# Substitutions in a minibinder against a secreted Nonomuraea protein

The starting design is a 73-residue minibinder that rests two helices against the strands and loops of its target, a secreted protein from Nonomuraea.

Target sequence: MKLRHFAAASAAIALALVTASATPASAGSSTCWLNGDATCTSGSVPATKGYIIAKLAGDVKGTVWDTINNVSVGSFSCDRTTRPCVKTISGLTHRYKIIVKADWDNIWNNGWGSVQDA

Starting design: SEKYAPPMPFFRRVFRRLMREIREAGGGRGKRRAKAKARRFIRDWFDNLIAAADEEEARVARRMKRAYLRRVA

Predicted complex (target, then binder):
Amino acid sequence: MKLRHFAAASAAIALALVTASATPASAGSSTCWLNGDATCTSGSVPATKGYIIAKLAGDVKGTVWDTINNVSVGSFSCDRTTRPCVKTISGLTHRYKIIVKADWDNIWNNGWGSVQDA
Amino acid sequence: SEKYAPPMPFFRRVFRRLMREIREAGGGRGKRRAKAKARRFIRDWFDNLIAAADEEEARVARRMKRAYLRRVA
């Protein structure tokens, strides 16, 4: 499988990257891929600069969620004609995740969403 | 940070099913429709991958996208 080489190489590189671990403890993005499931939820990231950059790709909706106060701070929709859709949410001080849901006509449940401490 | 490749088992499962549909189409219009469906999936999946990728990863993904589209052509 052609992409299997990249996945295997990525796994080997990921071990080296984890060992070298340049990733900060508060680093800074989390992505979830639907991969055939109707929903996915990312990990959380802090808003260390007072804002979060949220992204979506595919026929999906996303809700950015404050994990400390347990409330939504914004939501938006994307479709396959725009890759990625981007929303910046300001005035934030906590940790945030994104919950991604496939739209009803997303027949393969394909797409992703991310939150990024920019 | 971001994952460089989403699970390839998902792509492989759908691609194999779509290639089977092309082989089993009776010809003419049915085969053309099956190919169009496969091309649409390949474009959609790889465009989602490319949108998550850095420049080097995107170059590899575009090359793979073209290769899979050629297999369906």

On the binder's first helix, Pro7 and Phe10 meet the target loop around Asn35. Binder residues Phe10, Val14, Lys37 and Phe41 gather around target Trp108. Along the second helix, Asp44 and Asp47 form salt bridges with target Arg83, Asn48 hydrogen-bonds to target Arg83 and Trp112, and Leu49 and Ala52 lie against target Trp33.

Every structure here is computed, and every binding outcome is inferred from those structures without measurement. Each variant is built on the running best, initially the starting design, and compared with it.

## 1. Position 51

Valine in place of Ala51 is expected to reduce affinity. The alanine, on the second helix, rests against target Arg83, whereas valine meets target Pro84 and Trp112. The binder shifts, and its Asp47 stops packing against Arg83, suggesting that the branched side chain disturbs the fit around the arginine. Alanine stays.

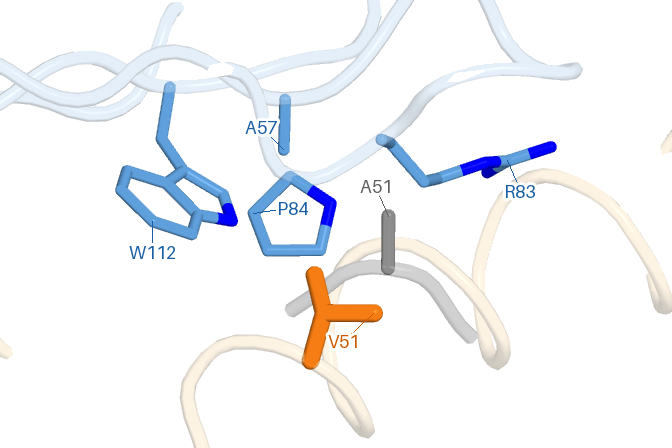
Valine (orange) in place of binder Ala51 (gray), with target Ala57, Arg83, Pro84 and Trp112 in blue. Only one of the repeated predictions is pictured each time, with dashes for its possible hydrogen bonds; a bond that most other predictions lack is treated as absent in the text.

## 2. Position 41

With leucine in place of Phe41, predicted affinity decreases sharply. Phenylalanine reaches from the second helix to target Trp108, while the leucine variant cannot be placed reliably on the target. Leucine is also hydrophobic, so the broad, flat ring may be what matters. Phenylalanine is retained.

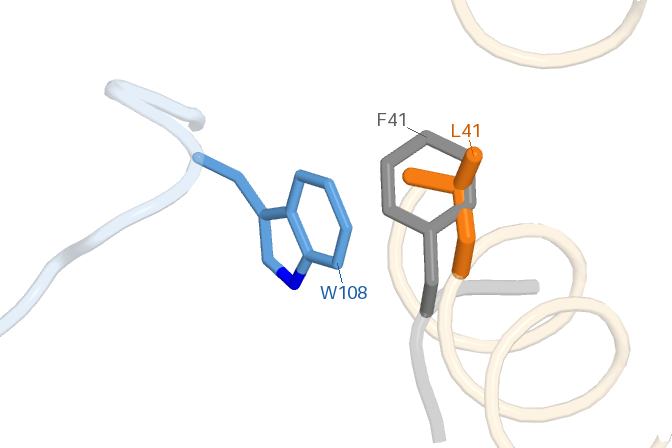
Leucine in place of binder Phe41, with target Trp108.

## 3. Position 48

Glutamine in place of Asn48 makes the design far less likely to bind, by the model. Asparagine touches target Ala57, hydrogen-bonds to Arg83 and makes a backbone hydrogen bond with Trp112. With glutamine, no dependable binding arrangement emerges. Its extra methylene probably carries the amide out of register with those partners, and the substitution is dropped.

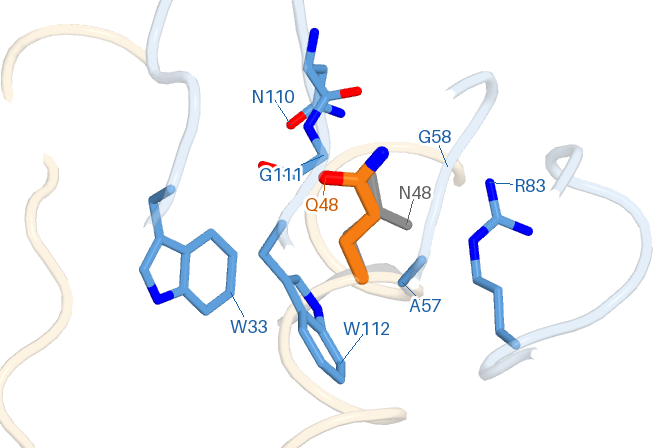
Glutamine in place of binder Asn48, overlaid on the earlier pose, with target Ala57, Arg83 and Trp112.

## 4. Positions 48 and 51

Isoleucine in place of both Asn48 and Ala51 is expected to hurt greatly. Both original residues contact target Arg83, and the variant has no trustworthy pose. Isoleucine adds bulk and has no hydrogen-bonding side chain, but the effects at the two sites cannot be separated. Neither substitution is kept.

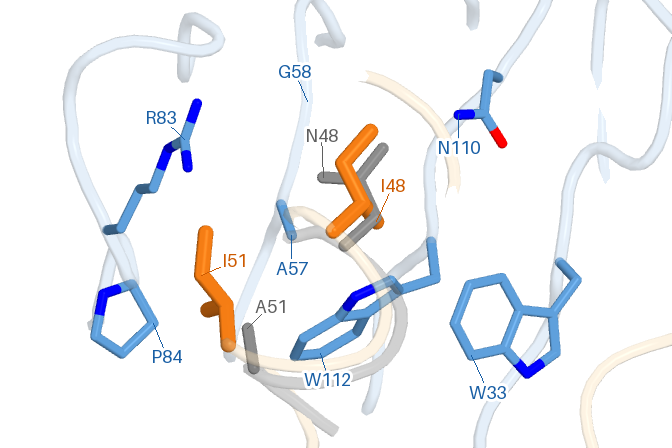
Isoleucine in place of binder Asn48 and Ala51, with target Ala57, Arg83, Pro84 and Trp112.

## 5. Positions 4 and 45

With phenylalanine in place of both Tyr4 and Trp45, predicted affinity increases. Tyr4, in the binder's opening loop, has no consistent partner, but Phe4 nestles against target Phe6 and Trp33. Position 45 only grazes target Asn110 before and after. As the pose adjusts, binder Glu2 gains contacts with target Ser30 and Thr31, and binder Phe10 reaches Asn110.

Losing the hydroxyl plausibly suits position 4 to its aromatic neighbours, although neither substitution is tested alone. Both enter the running best.

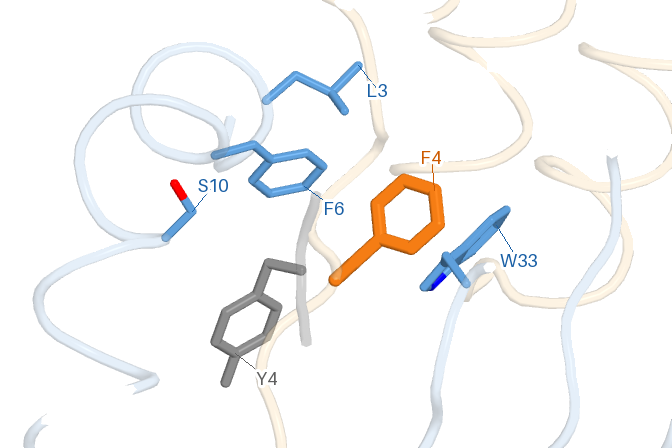
Phenylalanine in place of binder Tyr4, with target Leu3, Phe6, Ser10 and Trp33.

## 6. Position 52

Valine in place of Ala52 makes the modelled interface deteriorate markedly. Alanine fits against target Trp33 and Trp112, while valine keeps only Trp112. The binder moves, losing its Glu2 contacts and the contact between its Phe10 and target Asn110. There seems to be room for little more than a methyl group, and alanine remains.

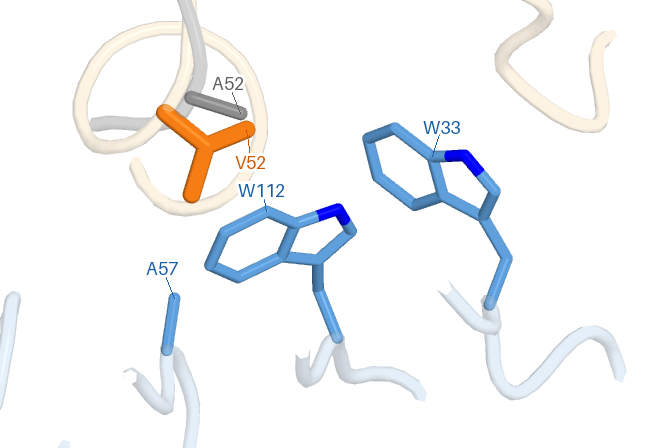
Valine in place of binder Ala52, with target Trp33, Ala57 and Trp112.

## 7. Positions 7 and 48

Glycine in place of Pro7, together with histidine in place of Asn48, is expected to reduce affinity substantially. Proline lies against target Trp33 and Asn35, which glycine scarcely reaches. Histidine touches target Gly58 and Asn110 but loses asparagine's hydrogen bonds to Gly58, Arg83 and Trp112. Either loss could contribute, and the pair is discarded.

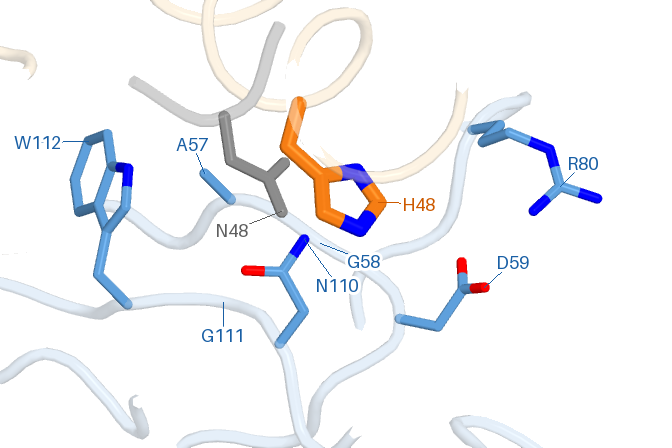
Histidine in place of binder Asn48, with target Ala57, Gly58, Asn110 and Trp112.

## 8. Positions 5 and 10

With glycine in place of Ala5 and aspartate in place of Phe10, the design is much less likely to bind, by the model. Ala5 only brushes target Trp33, whereas Phe10 covers target Asn35, Gly36, Trp108 and Asn110. The variant finds no convincing placement. Burying a charge where a ring sat is probably costly, though glycine may also loosen the first helix. Neither goes forward.

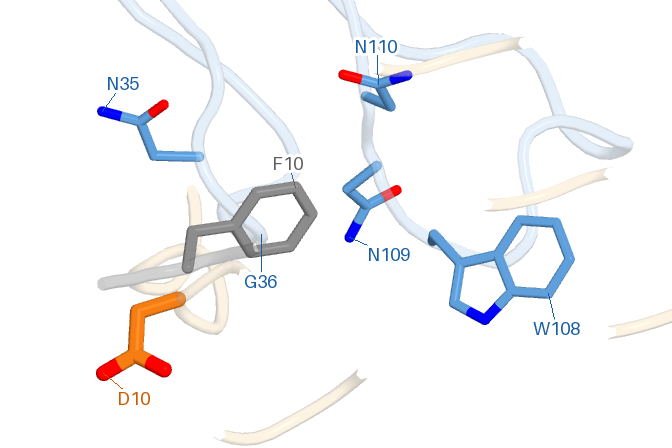
Aspartate in place of binder Phe10, overlaid on the earlier pose, with target Asn35, Gly36, Trp108 and Asn110.

## 9. Position 48

Glutamine in place of Asn48, now alongside Phe4 and Phe45, again lowers predicted affinity steeply. Here asparagine has its original contacts plus a hydrogen bond to the backbone of target Gly58, while glutamine leaves the pose unresolved. The repeat supports the inference that side-chain length matters. Asparagine stays.

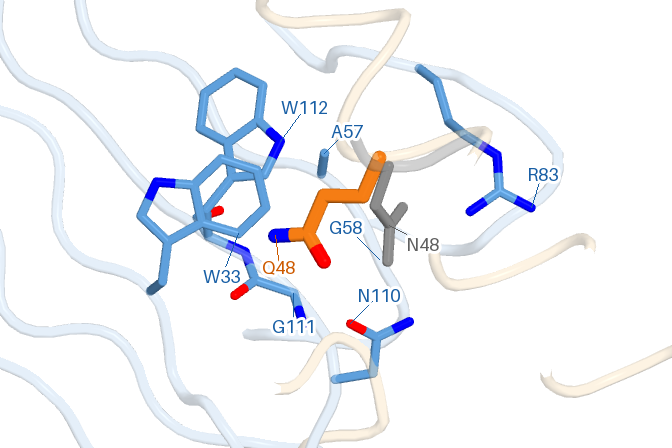
Glutamine in place of binder Asn48, overlaid on the earlier pose, with target Gly58, Arg83 and Trp112.

## 10. Position 45

Tyrosine in place of Phe45 leaves predicted affinity about the same. Either ring merely skims target Asn110, so the hydroxyl appears to have little to engage. The pose shifts and binder Glu2 loses its contacts, without evident cost. The running best keeps phenylalanine.

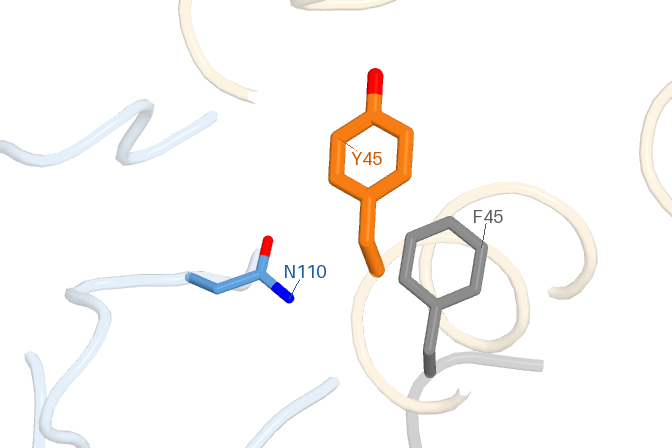
Tyrosine in place of binder Phe45, with target Asn110.

## 11. Position 49

Asparagine in place of Leu49 is expected to hurt badly. Both side chains touch target Trp33, but in the shifted pose binder Glu2, Pro7 and Phe10 stop packing against target Ser30, Trp33 and Asn110, respectively. A polar amide is probably a poorer cover for the tryptophan ring, even though contact persists. Leucine is retained.

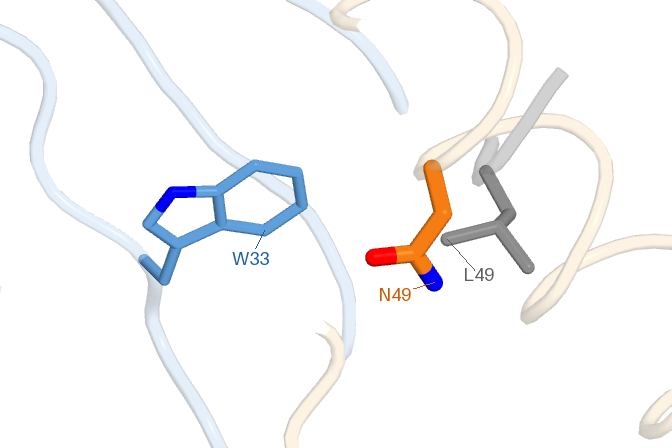
Asparagine in place of binder Leu49, with target Trp33.

## 12. Position 40

With lysine in place of Arg40, the design is about as likely to bind, by the model. Both put a positive charge on the second helix near target Arg80, so any repulsion presumably remains. Binder Glu2 again loses its contacts as the pose moves. Arginine stays.

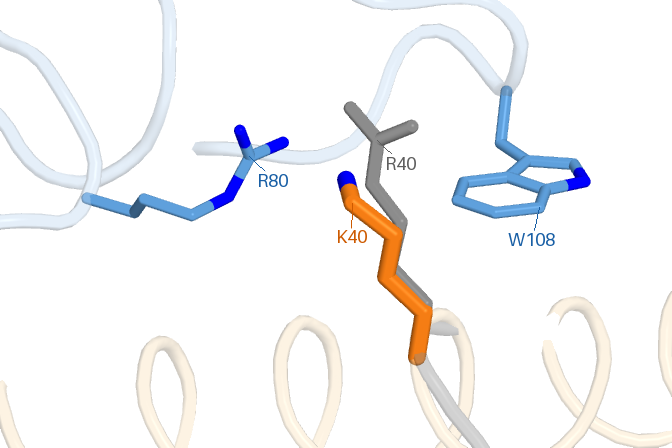
Lysine in place of binder Arg40, with the old binder overlaid on the new pose beside target Arg80 and Trp108.

## 13. Positions 2 and 41

With histidine in place of Glu2 and tyrosine in place of Phe41, the modelled interface deteriorates. Glutamate touches target Ser30 and hydrogen-bonds to the backbone of Thr31, while histidine has no lasting partner. Tyrosine still meets target Trp108, but binder Phe10 loses both Trp108 and Asn110. The added hydroxyl may unsettle this aromatic cluster, though its effect is not isolated. Both substitutions are dropped.

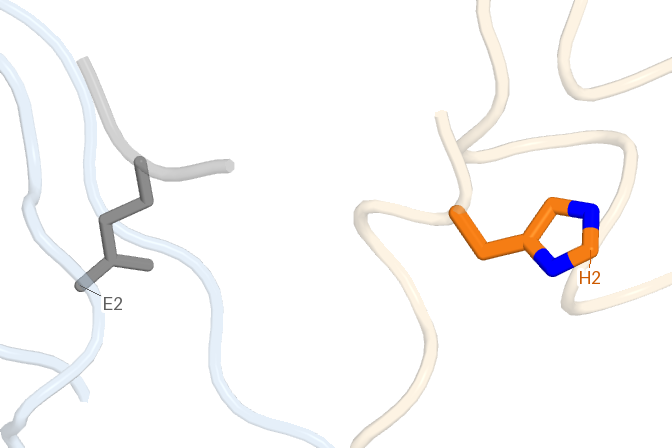
Histidine in place of binder Glu2, with the old binder overlaid on the new pose and no target residue near enough to draw.

## 14. Positions 2 and 48

Histidine in place of Glu2, paired with aspartate in place of Asn48, is expected to reduce affinity severely. The contacts of both original residues give way to an uncertain pose. Aspartate matches asparagine in size, but its side chain is charged and cannot donate a hydrogen bond, as the backbone of target Gly58 may require. Histidine could also contribute, and neither is kept.

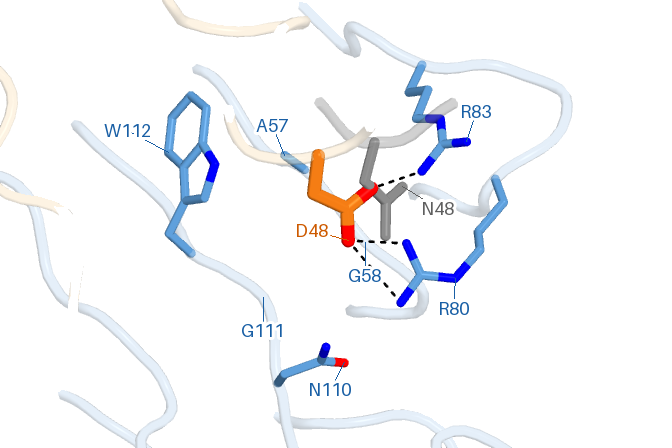
Aspartate in place of binder Asn48, with target Ala57, Gly58, Arg83 and Trp112.

## 15. Position 2

Glycine in place of Glu2 is expected neither to help nor to hurt appreciably. The contacts with target Ser30 and Thr31 disappear, which suggests they contribute little and that their loss does not account for the earlier setbacks. The running best retains glutamate.

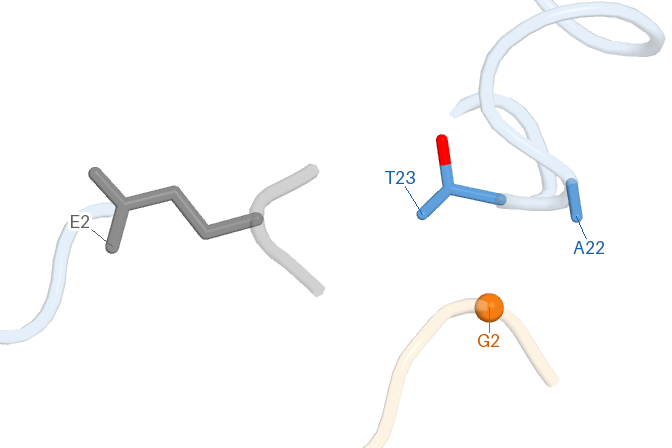
Glycine in place of binder Glu2, with the old binder overlaid on the new pose beside target Ala22 and Thr23.

## 16. Position 8

Phenylalanine in place of Met8 is expected to enhance affinity. Methionine, on the first helix, makes no persistent contact, whereas the ring meets target Ala14 in a shifted pose. Covering more nonpolar surface may explain the gain. Phe8 joins the running best.

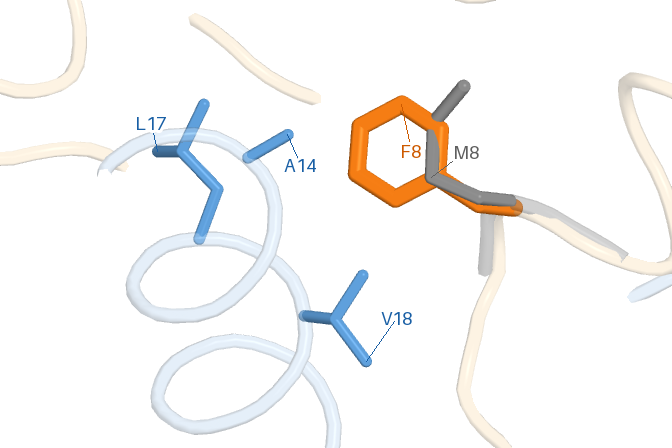
Phenylalanine in place of binder Met8, with the old binder overlaid on the new pose beside target Ala14, Leu17 and Val18.

## 17. Position 7

With glutamine in place of Pro7, the modelled interface improves. The pose moves, but both residues lie against target Trp33, so the contacts do not explain the gain. Gln7 is carried forward.

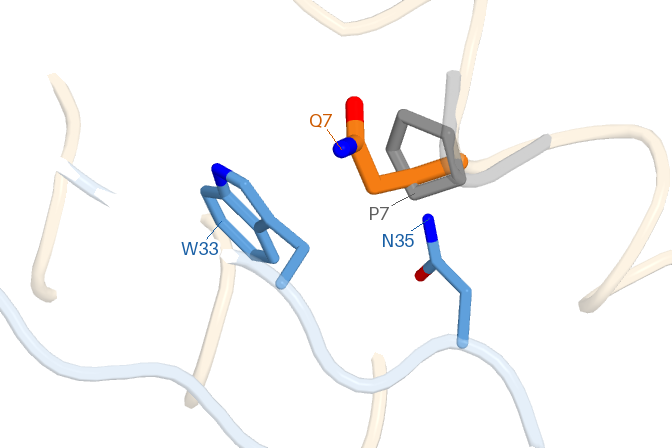
Glutamine in place of binder Pro7, with the old binder overlaid on the new pose beside target Trp33 and Asn35.

## The resulting design

The best design overall has phenylalanine in place of Tyr4, Met8 and Trp45, and glutamine in place of Pro7. Its interface is confidently predicted, and by the model it is far more likely to bind than the starting design. Binder Phe4 still meets target Trp33, but its contact with target Phe6 is no longer a steady feature, nor is that of binder Phe8 with target Ala14.

Final design: SEKFAPQFPFFRRVFRRLMREIREAGGGRGKRRAKAKARRFIRDFFDNLIAAADEEEARVARRMKRAYLRRVA

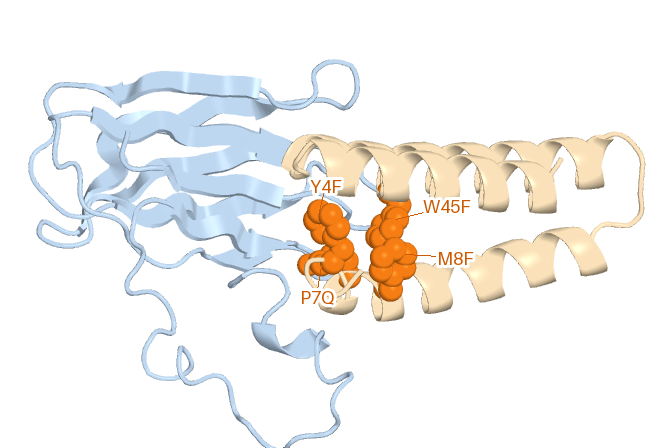
The final complex, with the target in pale blue, the binder in pale orange and the side chains that differ from the start as orange spheres.

## What this target wants from a binder

The predictions favor nonpolar cover for the target's tryptophans: binder Phe10 and Phe41 at Trp108, Leu49 at Trp33, and a small Ala52 against Trp33 and Trp112. They also favor asparagine at binder position 48, where every variant carrying a replacement fares far worse. Binder Asp44 and Asp47 keep their salt bridges to target Arg83, although no substitution tests them.

The predicted gains come with phenylalanine at binder positions 4 and 45 as a pair, phenylalanine at 8 and glutamine at 7. Positions 2, 40 and 45 tolerate the single substitutions tried. The predictions argue against branched side chains at 51 or 52, a polar one at 49, loss of the aromatic ring at 41 and probably at 10, and changes to the length or chemistry of the side chain at 48.